# Sequence changes in a nanobody against a tetratricopeptide repeat protein

The target is a tetratricopeptide repeat protein from Bryobacteraceae.

Target sequence: MSRLEAVRALVAQDPTNSRIRFMLCMEYLGASDWQQAVSELKELLARDANYVAAYYQAGRASEELGEEDAARAFYRDGIDAARRTGDAHALSELQAALDILG

Starting nanobody, numbered sequentially along the chain: QVQLVESGGGLVQAGDSLTLSCAASGRAFRLMPMGWFRQHPGKEREFVASISARGGSTYYADSVKGRFTISRDDVKNMVYLQMNSLKPEDTAVYYCAAAFGLGLDEDNSDLAYWGQGTQVTVSS

Structure prediction before any mutation:
């Protein structure tokens, strides 16, 4: 059984667990499959809009795809989520990423 | 697949300096926060230092602040730990770790990718 298949099974067993779904996103990110990574990060965020790390990672993966407008949108949404959750570190990292992109 | 290989460990005297290196594979490296953890005999791994993706932020355990410096080279896919003013208490196996997300710390270390470790021994 591949690692990807194992993680998919974990997600199926506990589909509302954002941390487990982030593990699935990590498999695509680790394989440099940016398109699938963004797709799965969007699914995670549709289920848990406060998973701040997912906005950051989706923005970074979108930059790898050359999709700068999508990256800016992820970073802006991530900033909103960091404010809602009181995560000053995440806010700083997301703002820096947005500033670099312009 | 993300793979990490540490090097640079060894036996040194108290007060010496040592640089650990971690070679990372894959194009995903520049998206990954990186870090170093260490494990003393019979103890759990403990956080030592971390560096954000692209190197904007660094974090250190209190026991190493001012003595250790983490850095990264995204061209060579390398992470470094410069260890100065080494003490016998720094004796441990040092592990390179990589994660996805906003950082690497004890809270997300169970989601990290790990190297095999390199032994550092500091004699008095």
């Amino acid at each position: 059984m591949s690692r990807l298949e194992a993680v998919r099974a974990l997600v199926a067993q506990d589909p509302t667990n954002s941390r487990i779904r982030f593990m699935l996103c990590m498999e695509y990110l680790g394989a440099s499959d940016w398109q699938q990574a963004v797709s799965e990060l969007k699914e995670l965020l549709a289920r848990d809009a406060n998973y701040v790390a997912a906005y950051y990672q989706a923005g970074r993966a979108s930059e790898e795809l050359g999709e700068e407008d999508a990256a800016r949108a992820f970073y802006r949404d991530g900033i909103d989520a960091a404010r809602r959750t009181g995560d000053a570190h995440a806010l700083s990292e997301l703002q820096a990423a947005l500033d670099i992109l312009g | 697949q993300v793979q990490l290989v540490e090097s640079g460990g060894g036996l040194v005297q108290a007060g010496d300096s040592l640089t650990l290196s971690c070679a990372a594979s894959g194009r995903a490296f520049r998206l990954m926060p990186m870090g170093w953890f260490r494990q003393h005999p019979g103890k759990e791994r403990e956080f030592v230092a971390s560096i954000s993706a692209r190197g904007g932020s660094t974090y250190y355990a209190d026991s190493v602040k001012g003595r250790f410096t983490i850095s990264r080279d995204d061209v060579k896919n390398m992470v470094y730990l410069q260890m100065n003013s080494l003490k016998p208490e720094d004796t441990a196996v040092y592990y390179c770790a990589a994660a996805f997300g906003l950082g690497l710390d004890e809270d997300n270390s169970d989601l990290a990718y790990w190297g095999q470790g390199t032994q550092v021994t500091v004699s008095s």

All structures and binding outcomes described here are computed predictions rather than measurements.

1. The G56V variant is predicted to perform on par with the starting design, our first reference. Binder G56, in CDR2, has no steady contact with the target, and valine only brushes target E93. So marginal a touch probably adds little, and the reference stays.

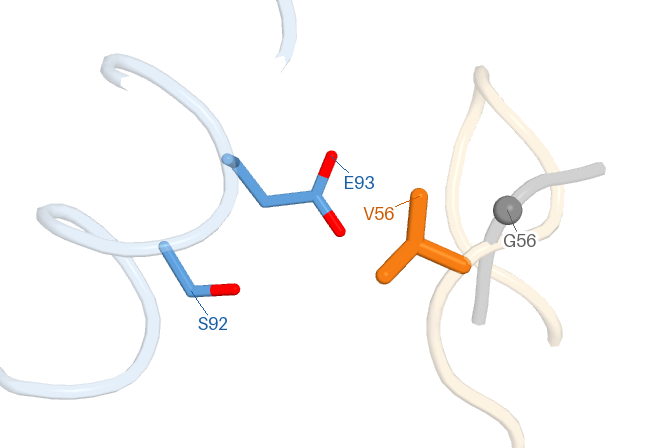
G56V near target S92 and E93, with the old side chain in gray, the new one in orange and target residues in blue. Only one of the repeated predictions is pictured each time, with dashes for its possible hydrogen bonds; the discussion ignores those that don't recur across predictions.

2. According to the predictions, S52T appears to boost binding. Serine at this CDR2 position hardly reaches target E93, whereas threonine packs against it. Threonine keeps the hydroxyl and adds a methyl group, which plausibly fills a small gap while remaining compatible with a charged neighbor. This variant becomes the reference.

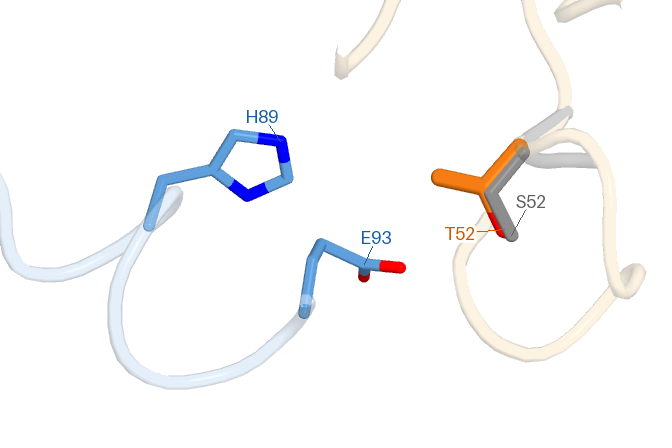
S52T with target H89 and E93.

3. If Y59W and L111F are made together, the binder is expected to bind much worse. In the reference, Y59 in CDR2 stacks against target H89 and hydrogen-bonds to it, while L111 in CDR3 rests on target R19, M23 and M26. The variant has no reliable modelled placement on the target. Both replacements are bulkier and tryptophan lacks the hydroxyl, but we cannot tell which change matters. Neither is kept.

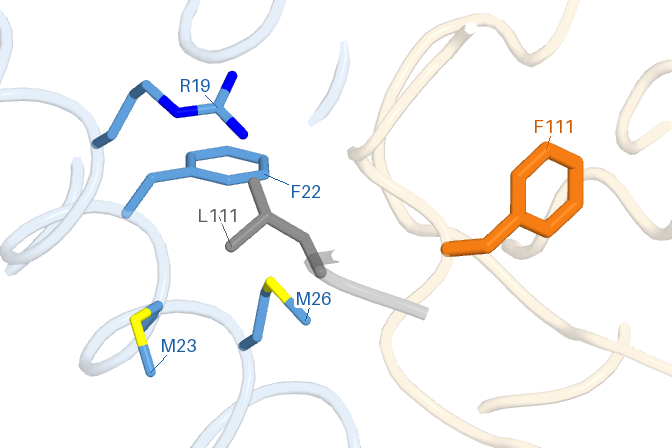
L111F, overlaid on the reference's pose, with target R19, F22, M23 and M26.

4. G101D, in CDR3, sharply lowers predicted affinity. The glycine backbone hydrogen-bonds to target Q57; aspartate loses that bond and only grazes target F22 and A53. The backbones of binder L31 and F100 now bond to Q57, but L31 leaves target E64 and binder L102 loses its backbone bond to target H89. A likely cost is placing a charge beside nonpolar residues with no partner to offset it. The reference is unchanged.

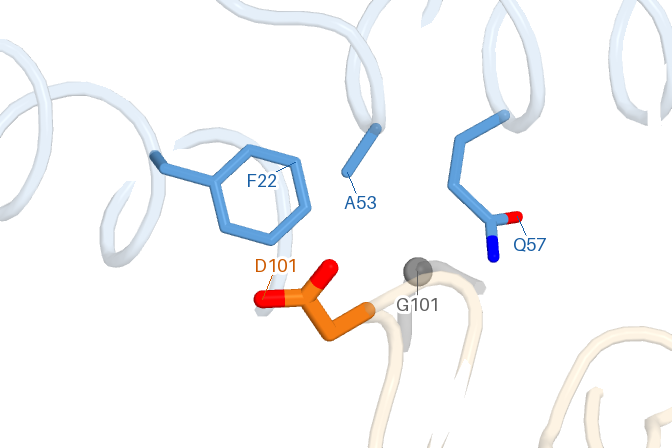
G101D with target F22, A53 and Q57.

5. Applied to this binder, F100Y is predicted to be neutral. Binder F100, in CDR3, lies against target F22, M26, L29, G30 and Q57. Tyrosine keeps most of that packing and hydrogen-bonds to the G30 backbone, while binder Q1 gains a bond to the backbone of target M26. New hydrogen bonds need not bring a net gain, since polar groups give up water to form them. The reference keeps F100.

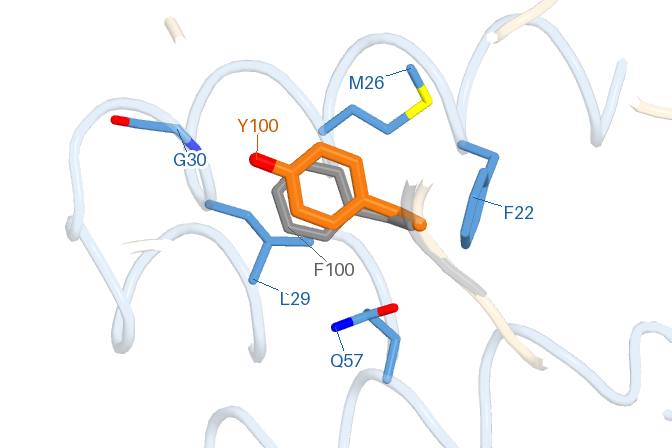
F100Y with target F22, M26, L29, G30 and Q57.

6. Predicted binding strength for the Y113L variant is far lower than for the reference. Binder Y113, at the end of CDR3, packs against target M26, and leucine makes no lasting contact. Methionine pairs well with aromatic rings, so the shorter, branched leucine may lack the reach and flat face needed here. Y113 stays.

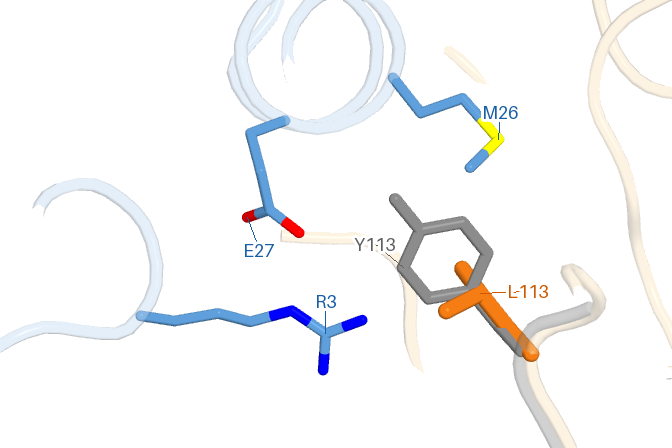
Y113L with target R3, M26 and E27.

7. The L31T variant performs far worse than the reference in the prediction. Binder L31, in CDR1, packs against target W34, R60 and E64. Threonine retains the first two, and binder L102 also loses its backbone bond to target H89. A smaller, more polar side chain probably covers the tryptophan and the arginine's carbon chain less well. The change is dropped.

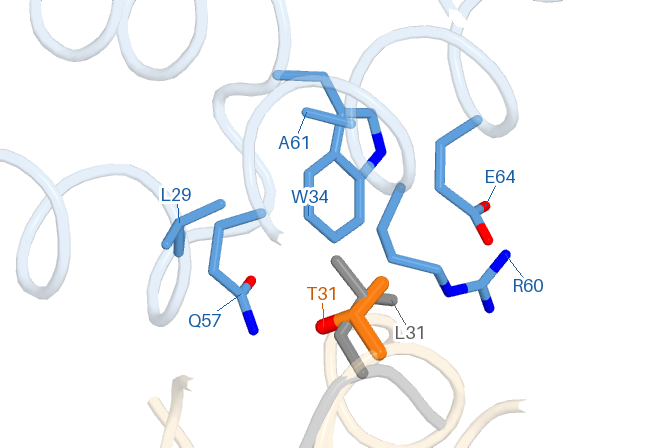
L31T with nearby target residues, including W34, R60 and E64.

8. Together, G56V, G101D and G103I appear to boost predicted binding. Binder V56 lightly touches target E93 and A96, and I103 in CDR3 packs against target H89, where glycine had no steady contact. Binder D101 gives up the backbone bond to target Q57 but now forms a salt bridge with target R19, and binder T52 gains a hydrogen bond to E93. The shifts at binder L31, F100 and L102 repeat those of variant 4, so they do not explain the difference. Alone, G56V is neutral and G101D harmful; here the aspartate has a charged partner, perhaps because its neighbors reposition the loop. G103I is not tested alone, so the credit belongs to the combination. All three enter the reference.

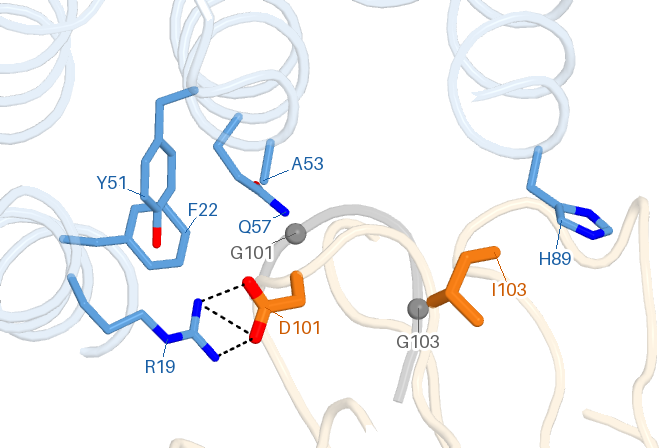
G101D and G103I with nearby target residues, including R19, Q57 and H89.

9. With A28L, L31V and A53V, the binder is expected to bind much worse. In CDR1, binder L28 settles against target M26 and G30, where alanine only skims the surface. Binder V31 keeps the backbone bond to target Q57 but loses the packing on target W34 and R60. In CDR2, V53 contacts target Y56 as alanine does. Binder F100 also loses target L29, G30 and its bond to Q57. Shortening residue 31 is a plausible cause, in line with L31T, but is not isolated here. None is kept.

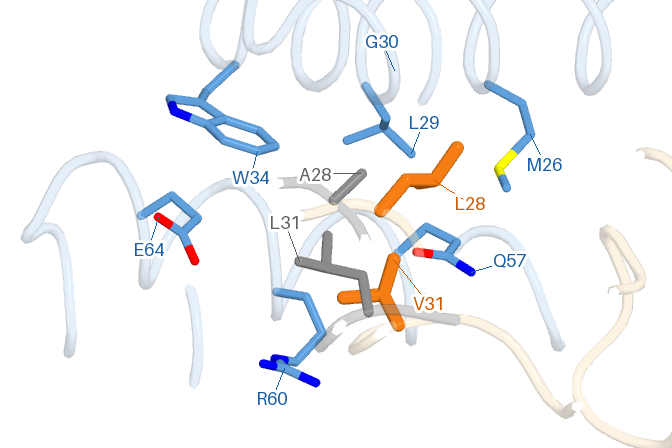
L31V and A28L with nearby target residues, including M26, G30, W34 and R60.

10. P33S with S109V raises predicted affinity. Neither position, in CDR1 and CDR3 respectively, holds a steady target contact before or after. Elsewhere, binder V56 packs more closely on target E93, and binder L102 loses target V52. These contacts do not explain the gain, although an indirect effect on loop shape is possible. Both changes join the reference.

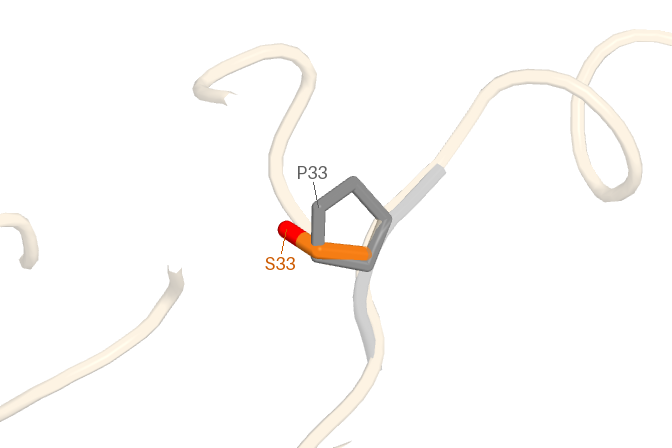
P33S, with no target residue close enough to be drawn.

11. The combination of R54E, V56N and L111W is predicted to be highly detrimental, and no dependable complex emerges. In the reference, binder R54 in CDR2 packs on target R60 and I100 and forms a salt bridge with target E63. Glutamate would relieve the like-charge pairing with R60 but create another with E63. Meanwhile, V56N makes the contact with target E93 and A96 polar, and L111W puts a large ring system against target R19, M23 and M26. Any of these could be responsible, and all are discarded.

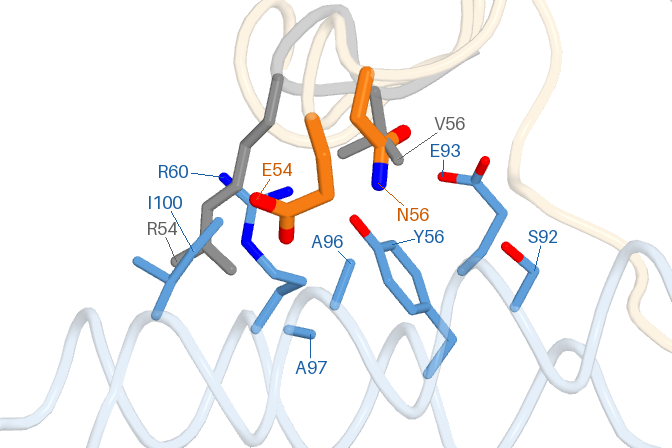
R54E and V56N, overlaid on the reference's pose, with target residues including R60, E93, A96 and I100.

12. Binding for the N108P variant is computed to be weaker than for the reference. Binder N108, in CDR3, only just reaches target R19, and proline has no steady contact. That small loss says little about the cause. Proline restricts the backbone and removes its amide hydrogen, which may disturb the loop carrying binder D110 and L111. N108 stays.

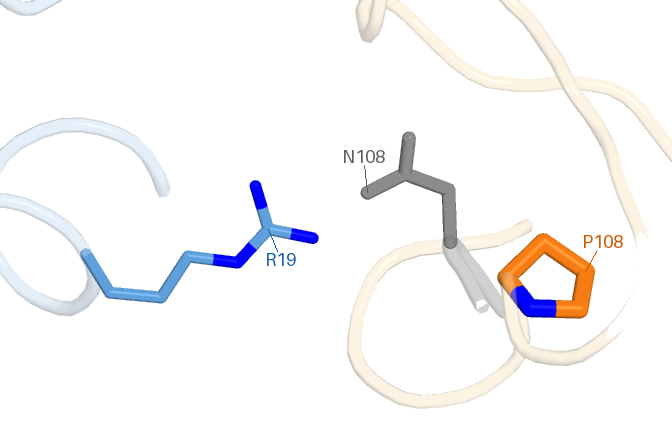
N108P with target R19.

13. The Y113F variant is predicted to perform on par with the reference. Phenylalanine packs against target M26 just as tyrosine does. Read alongside Y113L, this suggests that the aromatic ring does the work and the hydroxyl is dispensable. With no gain, the reference keeps Y113.

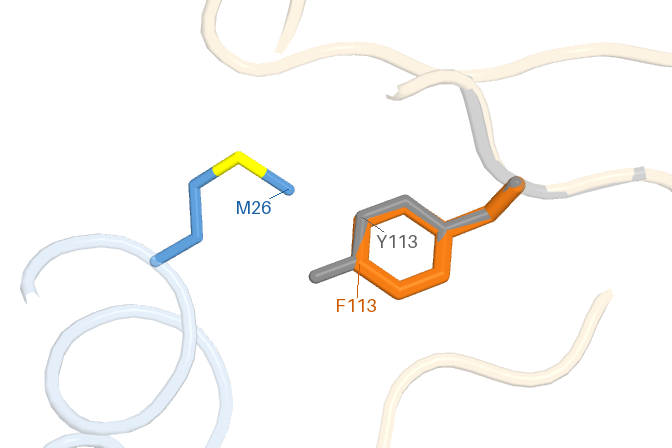
Y113F with target M26.

14. In the prediction, A28L with L111N appears to compromise binding severely, leaving no trustworthy placement on the target. Binder A28 lightly touches target L29, G30, S32 and W34, and leucine could crowd that spot. Asparagine at binder position 111 would replace a hydrophobic contact on target R19, M23 and M26 with a polar amide, a poor match for methionines. Neither change is tested alone, and neither is kept.

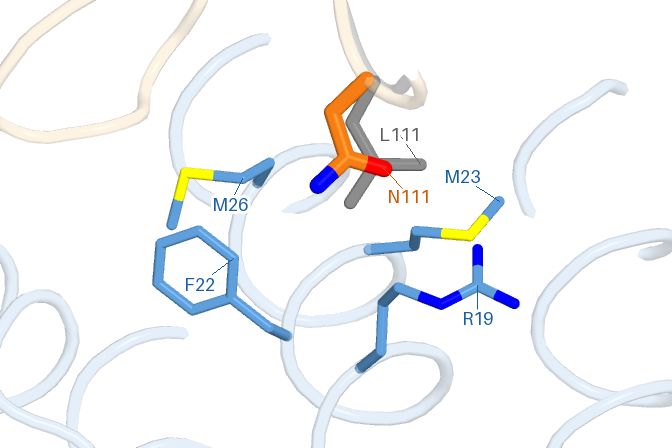
L111N with target R19, F22, M23 and M26.

15. If A28T, V56G and D101G are made, the binder is expected to bind much worse. Binder T28 packs on target G30, but the two restored glycines give up the packing on target E93 and A96 and the salt bridge to target R19. Binder D107 and Y113 gain hydrogen bonds to target R19 and E27, respectively. However, binder R27 loses its salt bridge to target E64, binder A53 leaves target Y56, and binder F100 leaves target F22. The result fits V56 and D101 being useful in this background, though A28T could also be the cause. The reference stands.

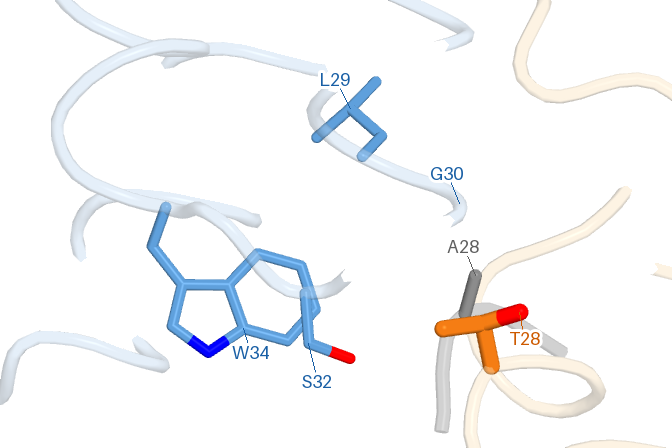
A28T with target L29, G30, S32 and W34.

16. A53V on its own lowers predicted affinity. Valine keeps the binder's contact with target Y56 and adds target E93. Binder L31 gains packing on target Q57, while binder R54 shifts toward Y56 and E93, losing its packing on target R60 and its salt bridge to target E63. Binder R30 also loses its salt bridge to target E64. The extra bulk seems to displace neighbors whose contacts are worth more than the new ones. Alanine is retained.

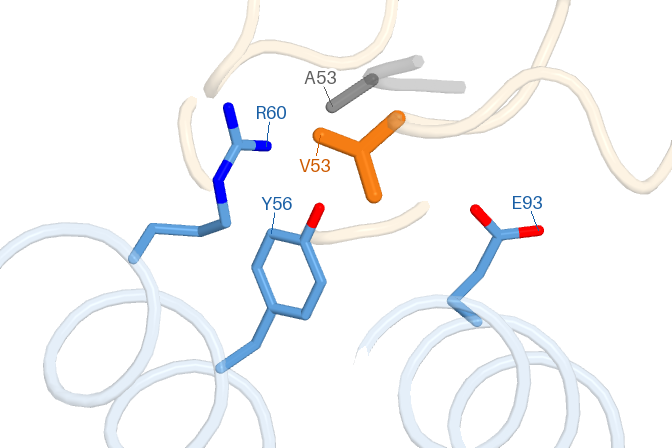
A53V with target Y56, R60 and E93.

17. F100Y with Y113N is predicted to be detrimental to binding. Binder Y100 preserves the phenylalanine's contacts and again bonds to the backbone of target G30, while binder N113 loses hold of target M26. Because F100Y alone is neutral on an earlier reference, the missing ring at 113 is the likelier cause, consistent with Y113L and Y113F. Neither change is kept.

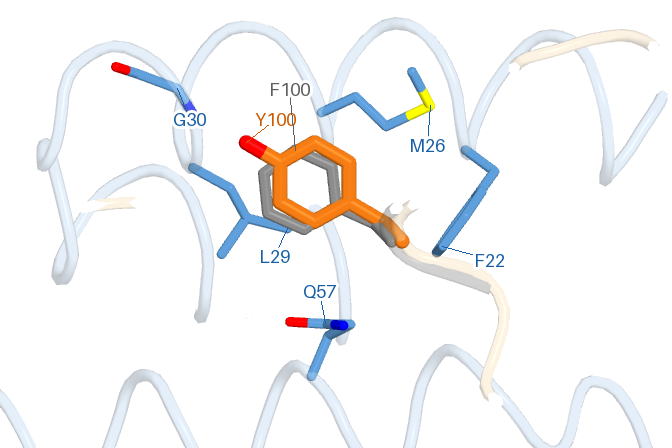
F100Y with target F22, M26, L29, G30 and Q57.

The best design overall is variant 10, which carries P33S, S52T, G56V, G101D, G103I and S109V. It is predicted to bind far better than the starting design, with a confidently modelled interface.

Final sequence: QVQLVESGGGLVQAGDSLTLSCAASGRAFRLMSMGWFRQHPGKEREFVASITARGVSTYYADSVKGRFTISRDDVKNMVYLQMNSLKPEDTAVYYCAAAFDLILDEDNVDLAYWGQGTQVTVSS

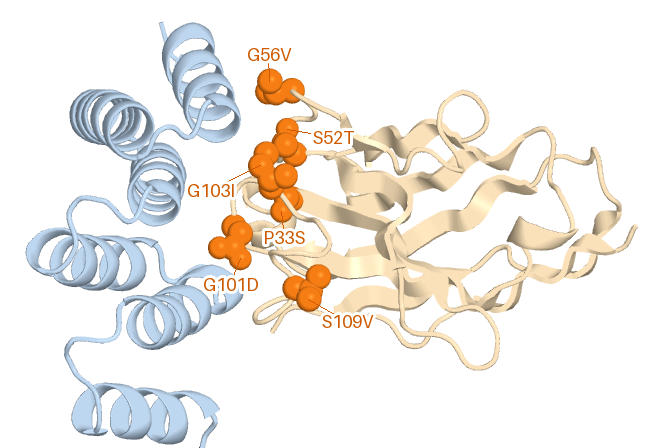
The whole final complex, with the target in pale blue, the binder in pale orange and side chains that differ from the start as orange spheres.

Against this mostly helical surface, the predictions favor well-fitted hydrophobic side chains supported by salt bridges. The patch around target F22, M23, M26 and L29 takes an aromatic ring at binder positions 100 and 113, with phenylalanine or tyrosine serving at either. It also holds binder L111; every variant replacing that leucine fares badly, though each carries other changes. Target W34 and R60 favor leucine at binder position 31, and target Y56 favors alanine over valine at binder position 53, with binder L102 also packing against it.

Around target H89 and E93, the predictions favor threonine at binder position 52 and, as a combination, V56, D101 and I103. Binder S57 and Y59 supply hydrogen bonds there. Charges pair up across the final interface: binder R27 and R30 with target E64, binder R54 with target E63, and binder D101 and D110 with target R19. Binder S33 and V109 are favored as a pair despite having no steady contact.

The predictions argue against shortening L31, removing the ring at 113, enlarging A53, placing proline at 108, or introducing D101 without a charged partner. Larger residues at binder position 28 are also suspect, although they appear only alongside other changes.